# Side-chain changes in a minibinder against an ascorbate-specific EIIA protein

The target was the EIIA component of an ascorbate-specific phosphotransferase system from Bacillota. Its site comprised loop residues between Phe54 and Arg67, together with a helical stretch from Asn107 to Ile122.

Target sequence: MSNIFTEETIQITDKQLGWKEAIRTCAQPLLNNGSITDRYVESMIEVAEEMGPFFDFGKNVAVPHSRPENGVNKKGVSILKVENQVDLLDLKDHPISIFIVLAAEDNSSHLNILSSLSEILIDDEKVDALKSARTKEEILNIFNN

Starting 70-residue binder: NLEDAIHDSIYATLALIVKKGAKGDLKGMVKVVTSDDSRDKKRKLYLAVAKKAKDPEIRRFLEELAALLQ

All structures and binding outcomes described here were computed, not measured. Each step was compared with the baseline, the best design up to that point. Every change was made in the binder, and contact partners are target residues.

## Helix 1 and the target loop

Step 1 introduced p.Val18Asp. Binder Val18 had rested against target Phe57, Lys59, Ser118 and Leu121, with a backbone hydrogen bond to Lys59. The variant was predicted to bind far worse and was dropped. It could not be placed reliably on the target, probably because a carboxylate is costly to bury between phenylalanine and leucine.

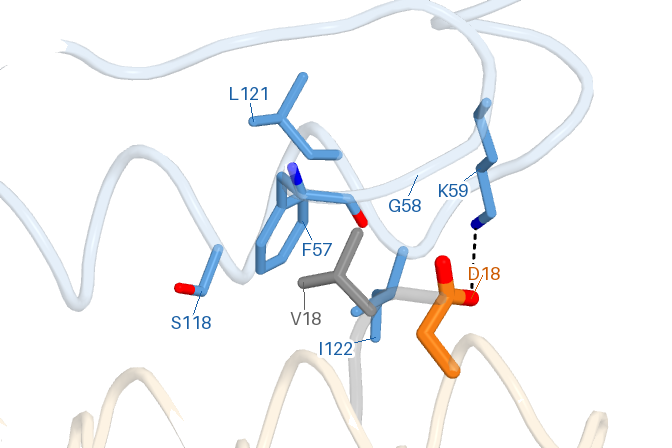
Binder p.Val18Asp near target Phe57, Lys59 and Leu121, with the old side chain gray, the new one orange and target residues blue. Dashes in these pictures mark polar contacts in a single prediction; the discussion ignores those that don't recur across predictions.

Step 2 made p.Tyr11Glu. The tyrosine had contacted target Phe57, His65, His110 and Leu114 and hydrogen-bonded to the Val63 backbone. When introduced, the change had little effect on predicted binding, and the baseline stood. Glu11 lost Phe57 and Val63 but hydrogen-bonded to both histidines, which may have offset the missing ring.

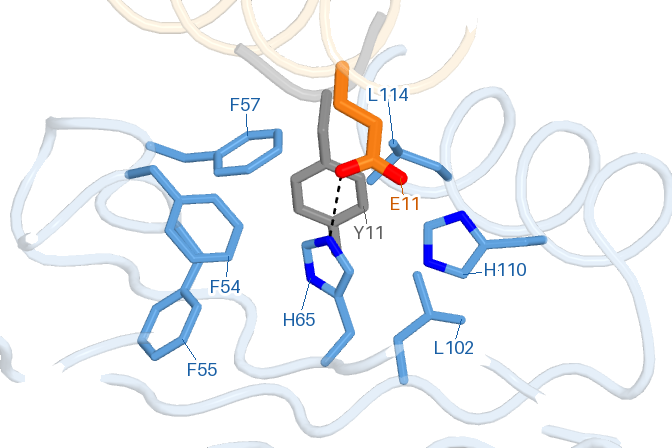
Binder p.Tyr11Glu with target Phe57, His65, His110 and Leu114.

## The two contacting helices and helix 3

Step 3 combined p.Ile10Phe/p.Lys19Asp/p.Thr34Val. Ile10 had touched target Leu111, and Lys19 had lain against Phe57 and Gly58. Thr34 had contacted Leu111 and hydrogen-bonded to Ser115. Against the baseline, the set was predicted to give a much poorer binder. No dependable complex emerged. Added bulk, reversed charge or the lost hydroxyl could each have contributed.

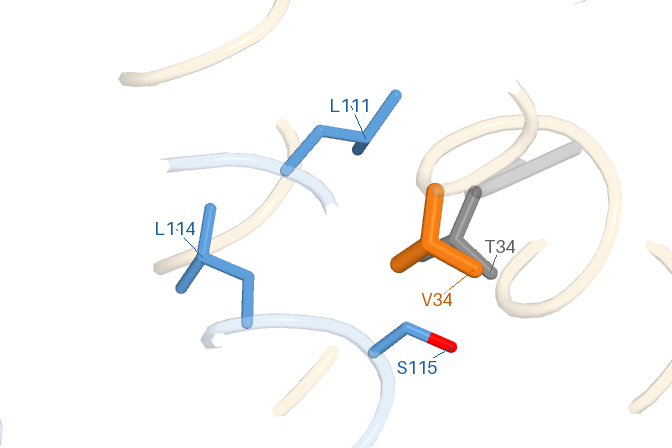
Binder p.Thr34Val, overlaid on the earlier pose, beside target Leu111 and Ser115.

Step 4 made p.Lys42Met in helix 3, where the lysine had no persistent target contact. Predicted binding under this change was severely impaired. The binder's placement became uncertain, a result the interface contacts did not explain.

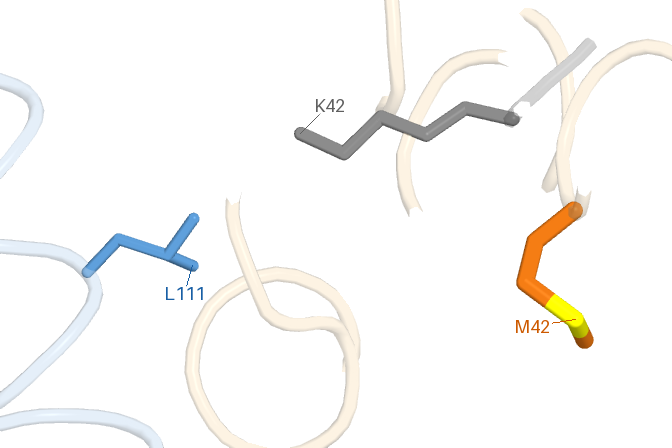
Binder p.Lys42Met, overlaid on the earlier pose, with target Leu111.

Step 5 combined p.Tyr11Lys/p.Gly21Ile/p.Thr34Phe. Tyr11 and Thr34 had their original contacts, around target His65 and Ser115 respectively, while Gly21 lay in a loop without a steady partner. This variant was expected to bind far worse and was set aside. No reliable binding mode remained. Lysine may have suited the aromatic pocket poorly, but a branched residue in the loop or a ring at position 34 could also have been responsible.

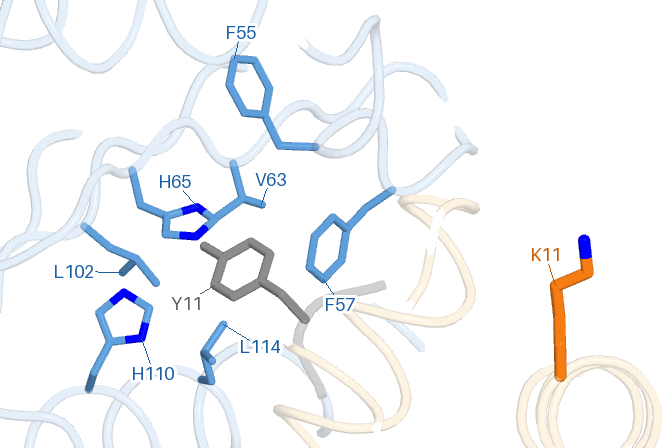
Binder p.Tyr11Lys, overlaid on the earlier pose, among target Phe57, His65, His110 and Leu114.

## Around target Leu114 and Ser115

Step 6 introduced p.Val30Gln in helix 2, where valine had leaned on target Ser118 and Glu119. The change greatly improved predicted binding and entered the baseline. Gln30 hydrogen-bonded to both the side chain and backbone of Ser115, while Thr34 lost its bond to that serine. Binder Lys23 and Leu26 gained contacts with Ile122 and Ser118, although Ala22 left Ile122 and Val18 lost its backbone bond. The longer amide plausibly seated helix 2 better on this polar surface.

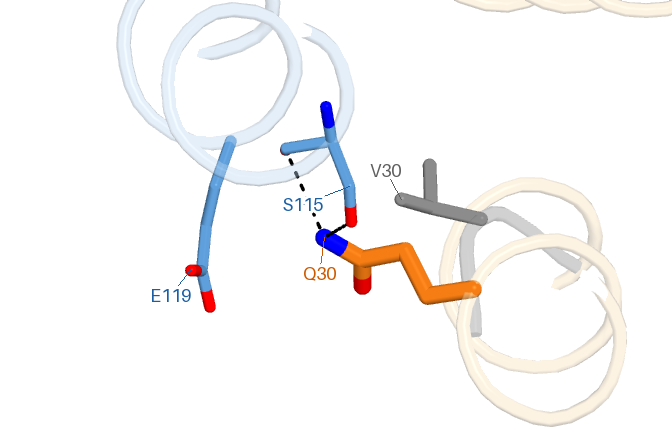
Binder p.Val30Gln beside target Ser115 and Glu119, with the old binder overlaid on the new pose.

Step 7 combined p.Tyr11Leu/p.Leu14Arg/p.Leu26Arg. Tyr11 now touched target Phe54 and Phe55 as well as its earlier partners. Leu14 had met Leu114, and Leu26 had met Ser118 and Ile122. Relative to the baseline, the modelled binder was far poorer. It had no trustworthy placement. Two charges at largely nonpolar contacts were a likely burden, though their effect could not be separated from loss of the ring.

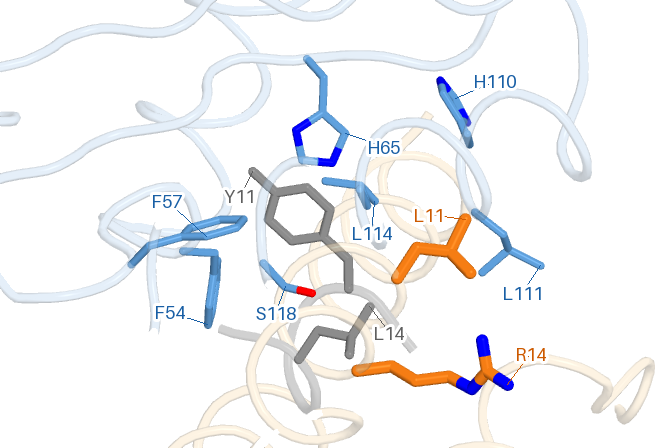
Binder p.Tyr11Leu/p.Leu14Arg with target Phe57, His65 and Leu114.

Step 8 made p.Leu14Gln/p.Lys23Arg/p.Thr34Pro. Leu14 and Lys23 had contacted target Leu114 and Ile122, while Thr34 only grazed Asn112 and Ser115. Computed binding was strongly impaired. Gln14 and Arg23 kept those partners, but the binder shifted, Pro34 brushed Ser108, and Gln30 lost its bond to the Ser115 backbone. Proline may have distorted helix 2, or glutamine may have matched Leu114 poorly.

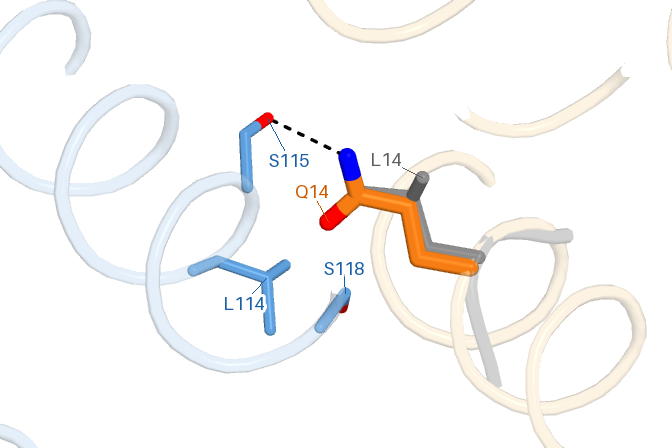
Binder p.Leu14Gln near target Leu114, Ser115 and Ser118.

## Along the helical contact faces

Step 9 combined p.Asp4Glu/p.Ala15Leu/p.Lys19Gly. Asp4 had formed a salt bridge with target Arg67, close to the like-charged Glu69. Ala15 and Lys19 had both touched Phe57, and Lys19 also Gly58. The variant was predicted to bind much more weakly and was discarded. Its position on the target was unresolved. Leucine might have crowded Phe57 and glycine loosened the helix, but neither was tested alone.

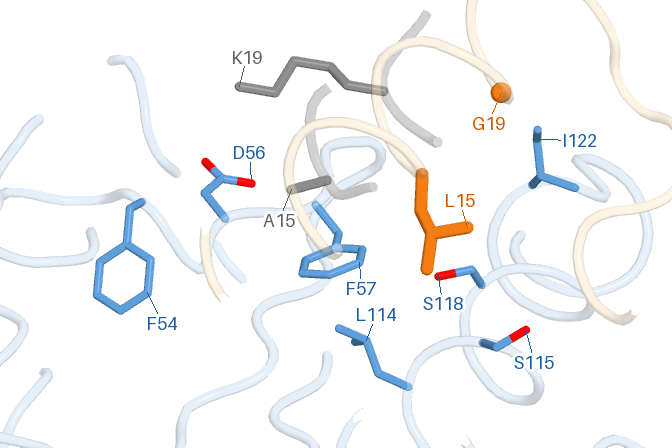
Binder p.Ala15Leu/p.Lys19Gly, overlaid on the earlier pose, near target Asp56 and Phe57.

Step 10 made p.Thr34Arg, replacing a residue in marginal contact with target Asn112 and Ser115. The change left predicted binding about the same and was not retained. Arg34 hydrogen-bonded to Ser116, which apparently added little in this background.

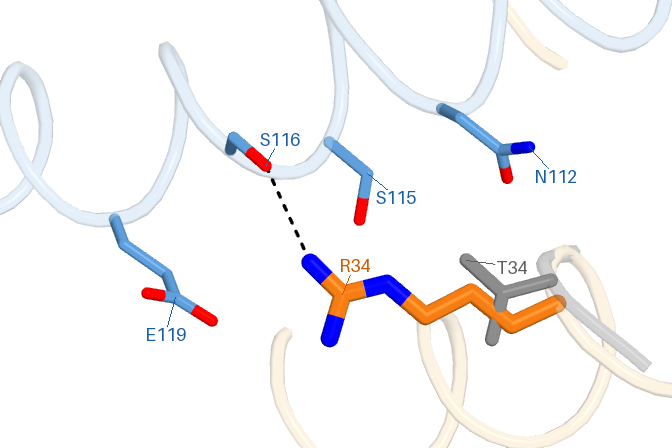
Binder p.Thr34Arg with target Asn112, Ser115, Ser116 and Glu119.

Step 11 introduced p.Tyr11Phe. The tyrosine had sat among target Phe54, Phe55, Phe57, His65, His110 and Leu114, hydrogen-bonding to His65 and the Val63 backbone. The result was predicted to be a better binder and became the baseline. Phe11 gave up those bonds and the His110 contact, kept the other partners and packed against Val63. The hydroxyl's bonds may not have repaid its burial. Together with step 2, this suggested that the pocket could accept polar bonding at its histidines but preferred a plain ring.

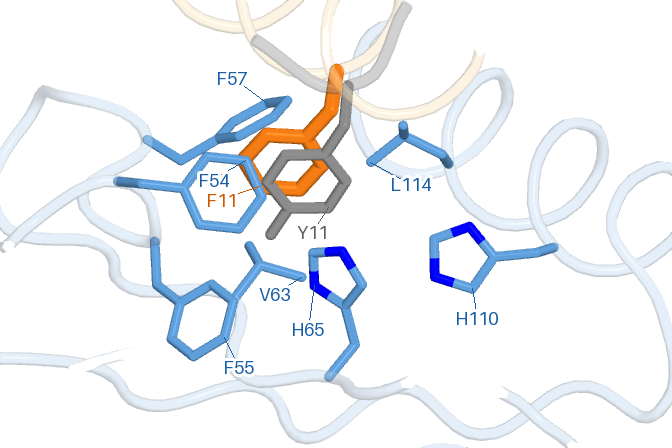
Binder p.Tyr11Phe among target Phe54, Phe55, Phe57, Val63, His65 and Leu114.

## Helix 2 and the start of helix 1

Step 12 made the reversion p.Gln30Val, replacing the amide that bonded to target Ser115. Predicted binding was greatly impaired, so Gln30 stayed. Val30 touched Ser115 and Ser118 without hydrogen bonds. Contacts rearranged elsewhere too, with binder Phe11 leaving Phe54 and Leu26 leaving Ser118. This supported an anchoring role for glutamine in this background.

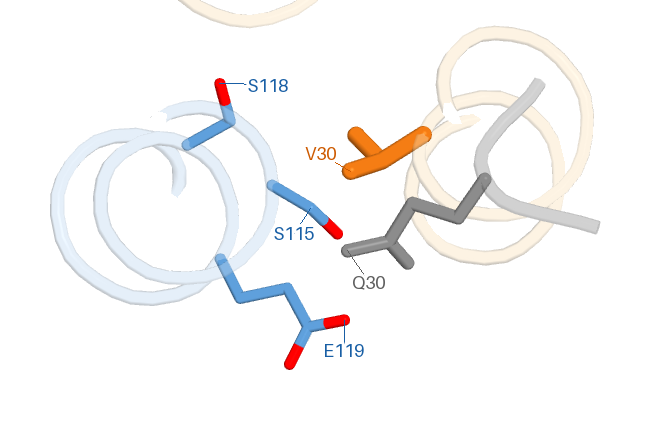
Binder p.Gln30Val beside target Ser115, Ser118 and Glu119.

Step 13 combined p.Asp4Ser/p.Gln30Val/p.Thr34Arg. Asp4 had paired with target Arg67, Gln30 had bonded to Ser115, and Thr34 had skimmed Asn112 and Ser115. Together, these changes were computed to bind better, and all three were carried forward. Ser4 hydrogen-bonded to Arg67, although the salt bridges from binder positions 4 and 8 were lost. Val30 rested on Ser115, while Arg34 bonded to Asn112 and Ser116 and formed a salt bridge with Glu119.

Separately, p.Gln30Val had been very unfavorable and p.Thr34Arg, on an earlier baseline, neutral. The smaller valine may have let arginine take over the polar anchoring, but the contribution of Ser4 was not isolated.

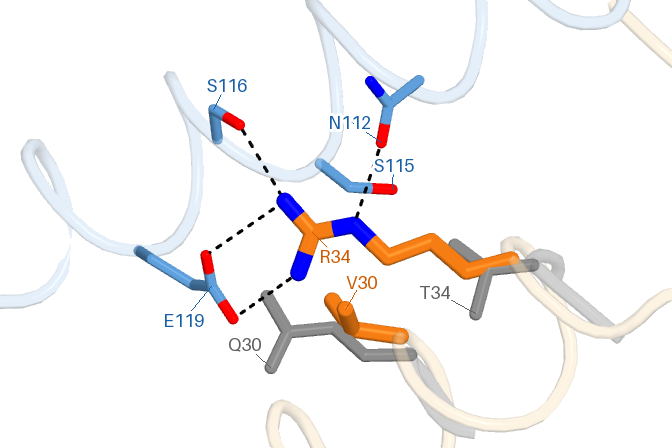
Binder p.Gln30Val/p.Thr34Arg with target Asn112, Ser115, Ser116 and Glu119.

## Around target His65, Arg67 and Asn112

Step 14 made p.Glu3Ile/p.Asp8Trp/p.Phe11Arg. Glu3 had hydrogen-bonded to target Asn107, Asp8 had touched Phe54, and Phe11 had filled the aromatic pocket. When introduced together, the changes impaired predicted binding. Ile3 had no steady partner, while Trp8 spread over Val47, Met51, Phe54 and His65. Arg11 bonded to Asn107 and His110 but left the three phenylalanines, and binder His7 moved from His110 and Leu111 to Asn107. The new contacts apparently did not make up for those lost.

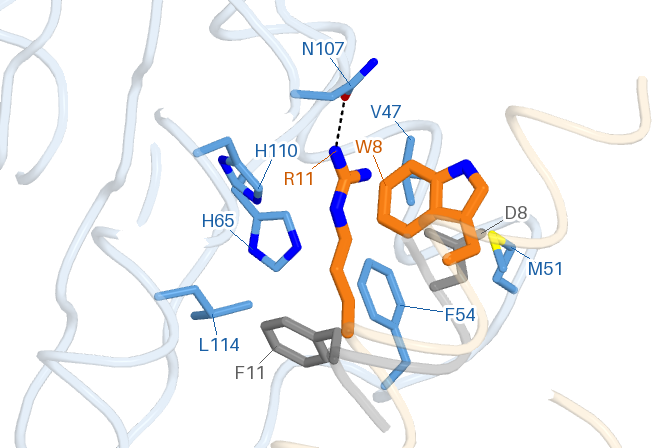
Binder p.Asp8Trp/p.Phe11Arg with target Met51, Phe54, His65, Asn107 and His110.

Step 15 introduced p.Ser4Thr, where serine had hydrogen-bonded to target Arg67. Against the baseline, predicted binding was essentially unchanged, and serine was kept. Thr4 made only glancing contact with Arg67, suggesting that the bond contributed little.

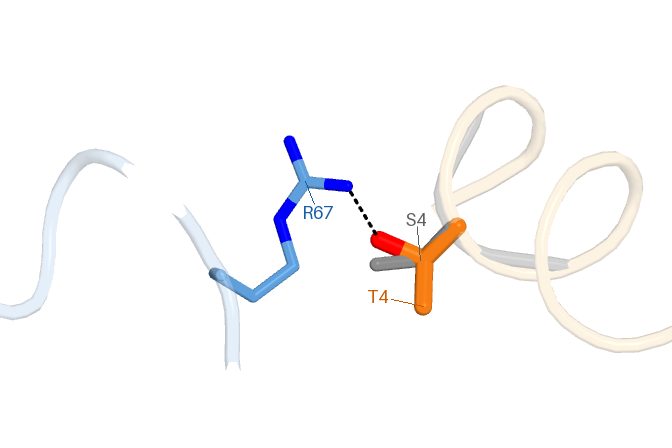
Binder p.Ser4Thr beside target Arg67.

Step 16 combined p.Ser4Tyr/p.Ala15Tyr/p.Arg34Leu. Ser4 had bonded to target Arg67, Ala15 had touched Phe57, and Arg34 had engaged Asn112, Ser116 and Glu119. Modelled binding was severely impaired. No convincing complex was obtained. Leucine could not reproduce the arginine's polar bonds, and either tyrosine may have been too large.

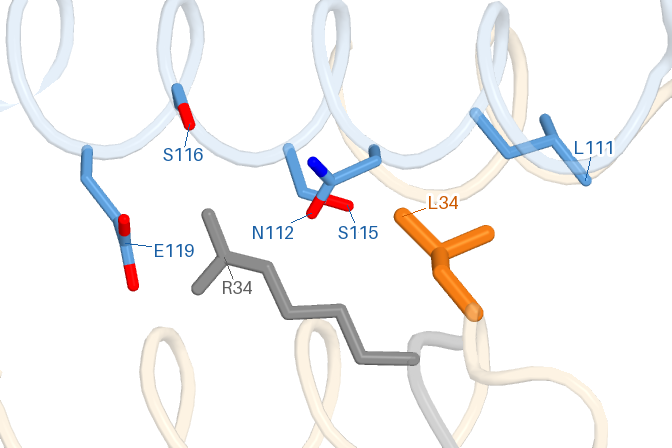
Binder p.Arg34Leu, overlaid on the earlier pose, near target Asn112, Ser116 and Glu119.

## What the predictions favored at this site

The best design came from step 13 and differed from the start by p.Asp4Ser/p.Tyr11Phe/p.Thr34Arg. It was predicted to bind far better than the starting binder, with a confidently modelled interface.

Final binder: NLESAIHDSIFATLALIVKKGAKGDLKGMVKVVRSDDSRDKKRKLYLAVAKKAKDPEIRRFLEELAALLQ

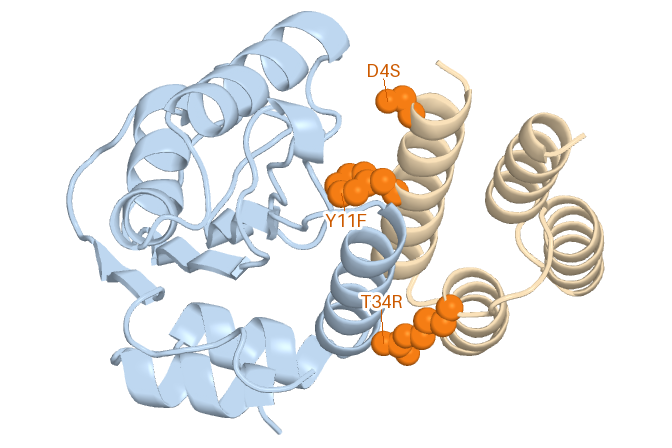
The whole final complex, with the target pale blue, the binder pale orange and side chains differing from the start as orange spheres.

The predictions favored a nonpolar face on binder helix 1, with phenylalanine at position 11 in the pocket lined by target Phe54, Phe55, Phe57, Val63, His65 and Leu114, and valine at position 18 against Phe57 and Leu121. Binder Ile10, Leu14, Ala15 and Leu26 completed the packing, although they were only changed in combinations. On helix 2, the predictions favored a long polar side chain reaching the target's Asn112–Glu119 stretch: either Gln30, or Arg34 accompanied by Val30 and Ser4. Position 4 accepted serine or threonine.

The predictions disfavored aspartate at position 18, methionine at position 42, and removing Gln30 without other changes. Less certainly, since these came in sets, they argued against basic residues at position 11, polar residues at 14, bulk at 15, loss of Lys19, and proline or hydrophobic residues at 34.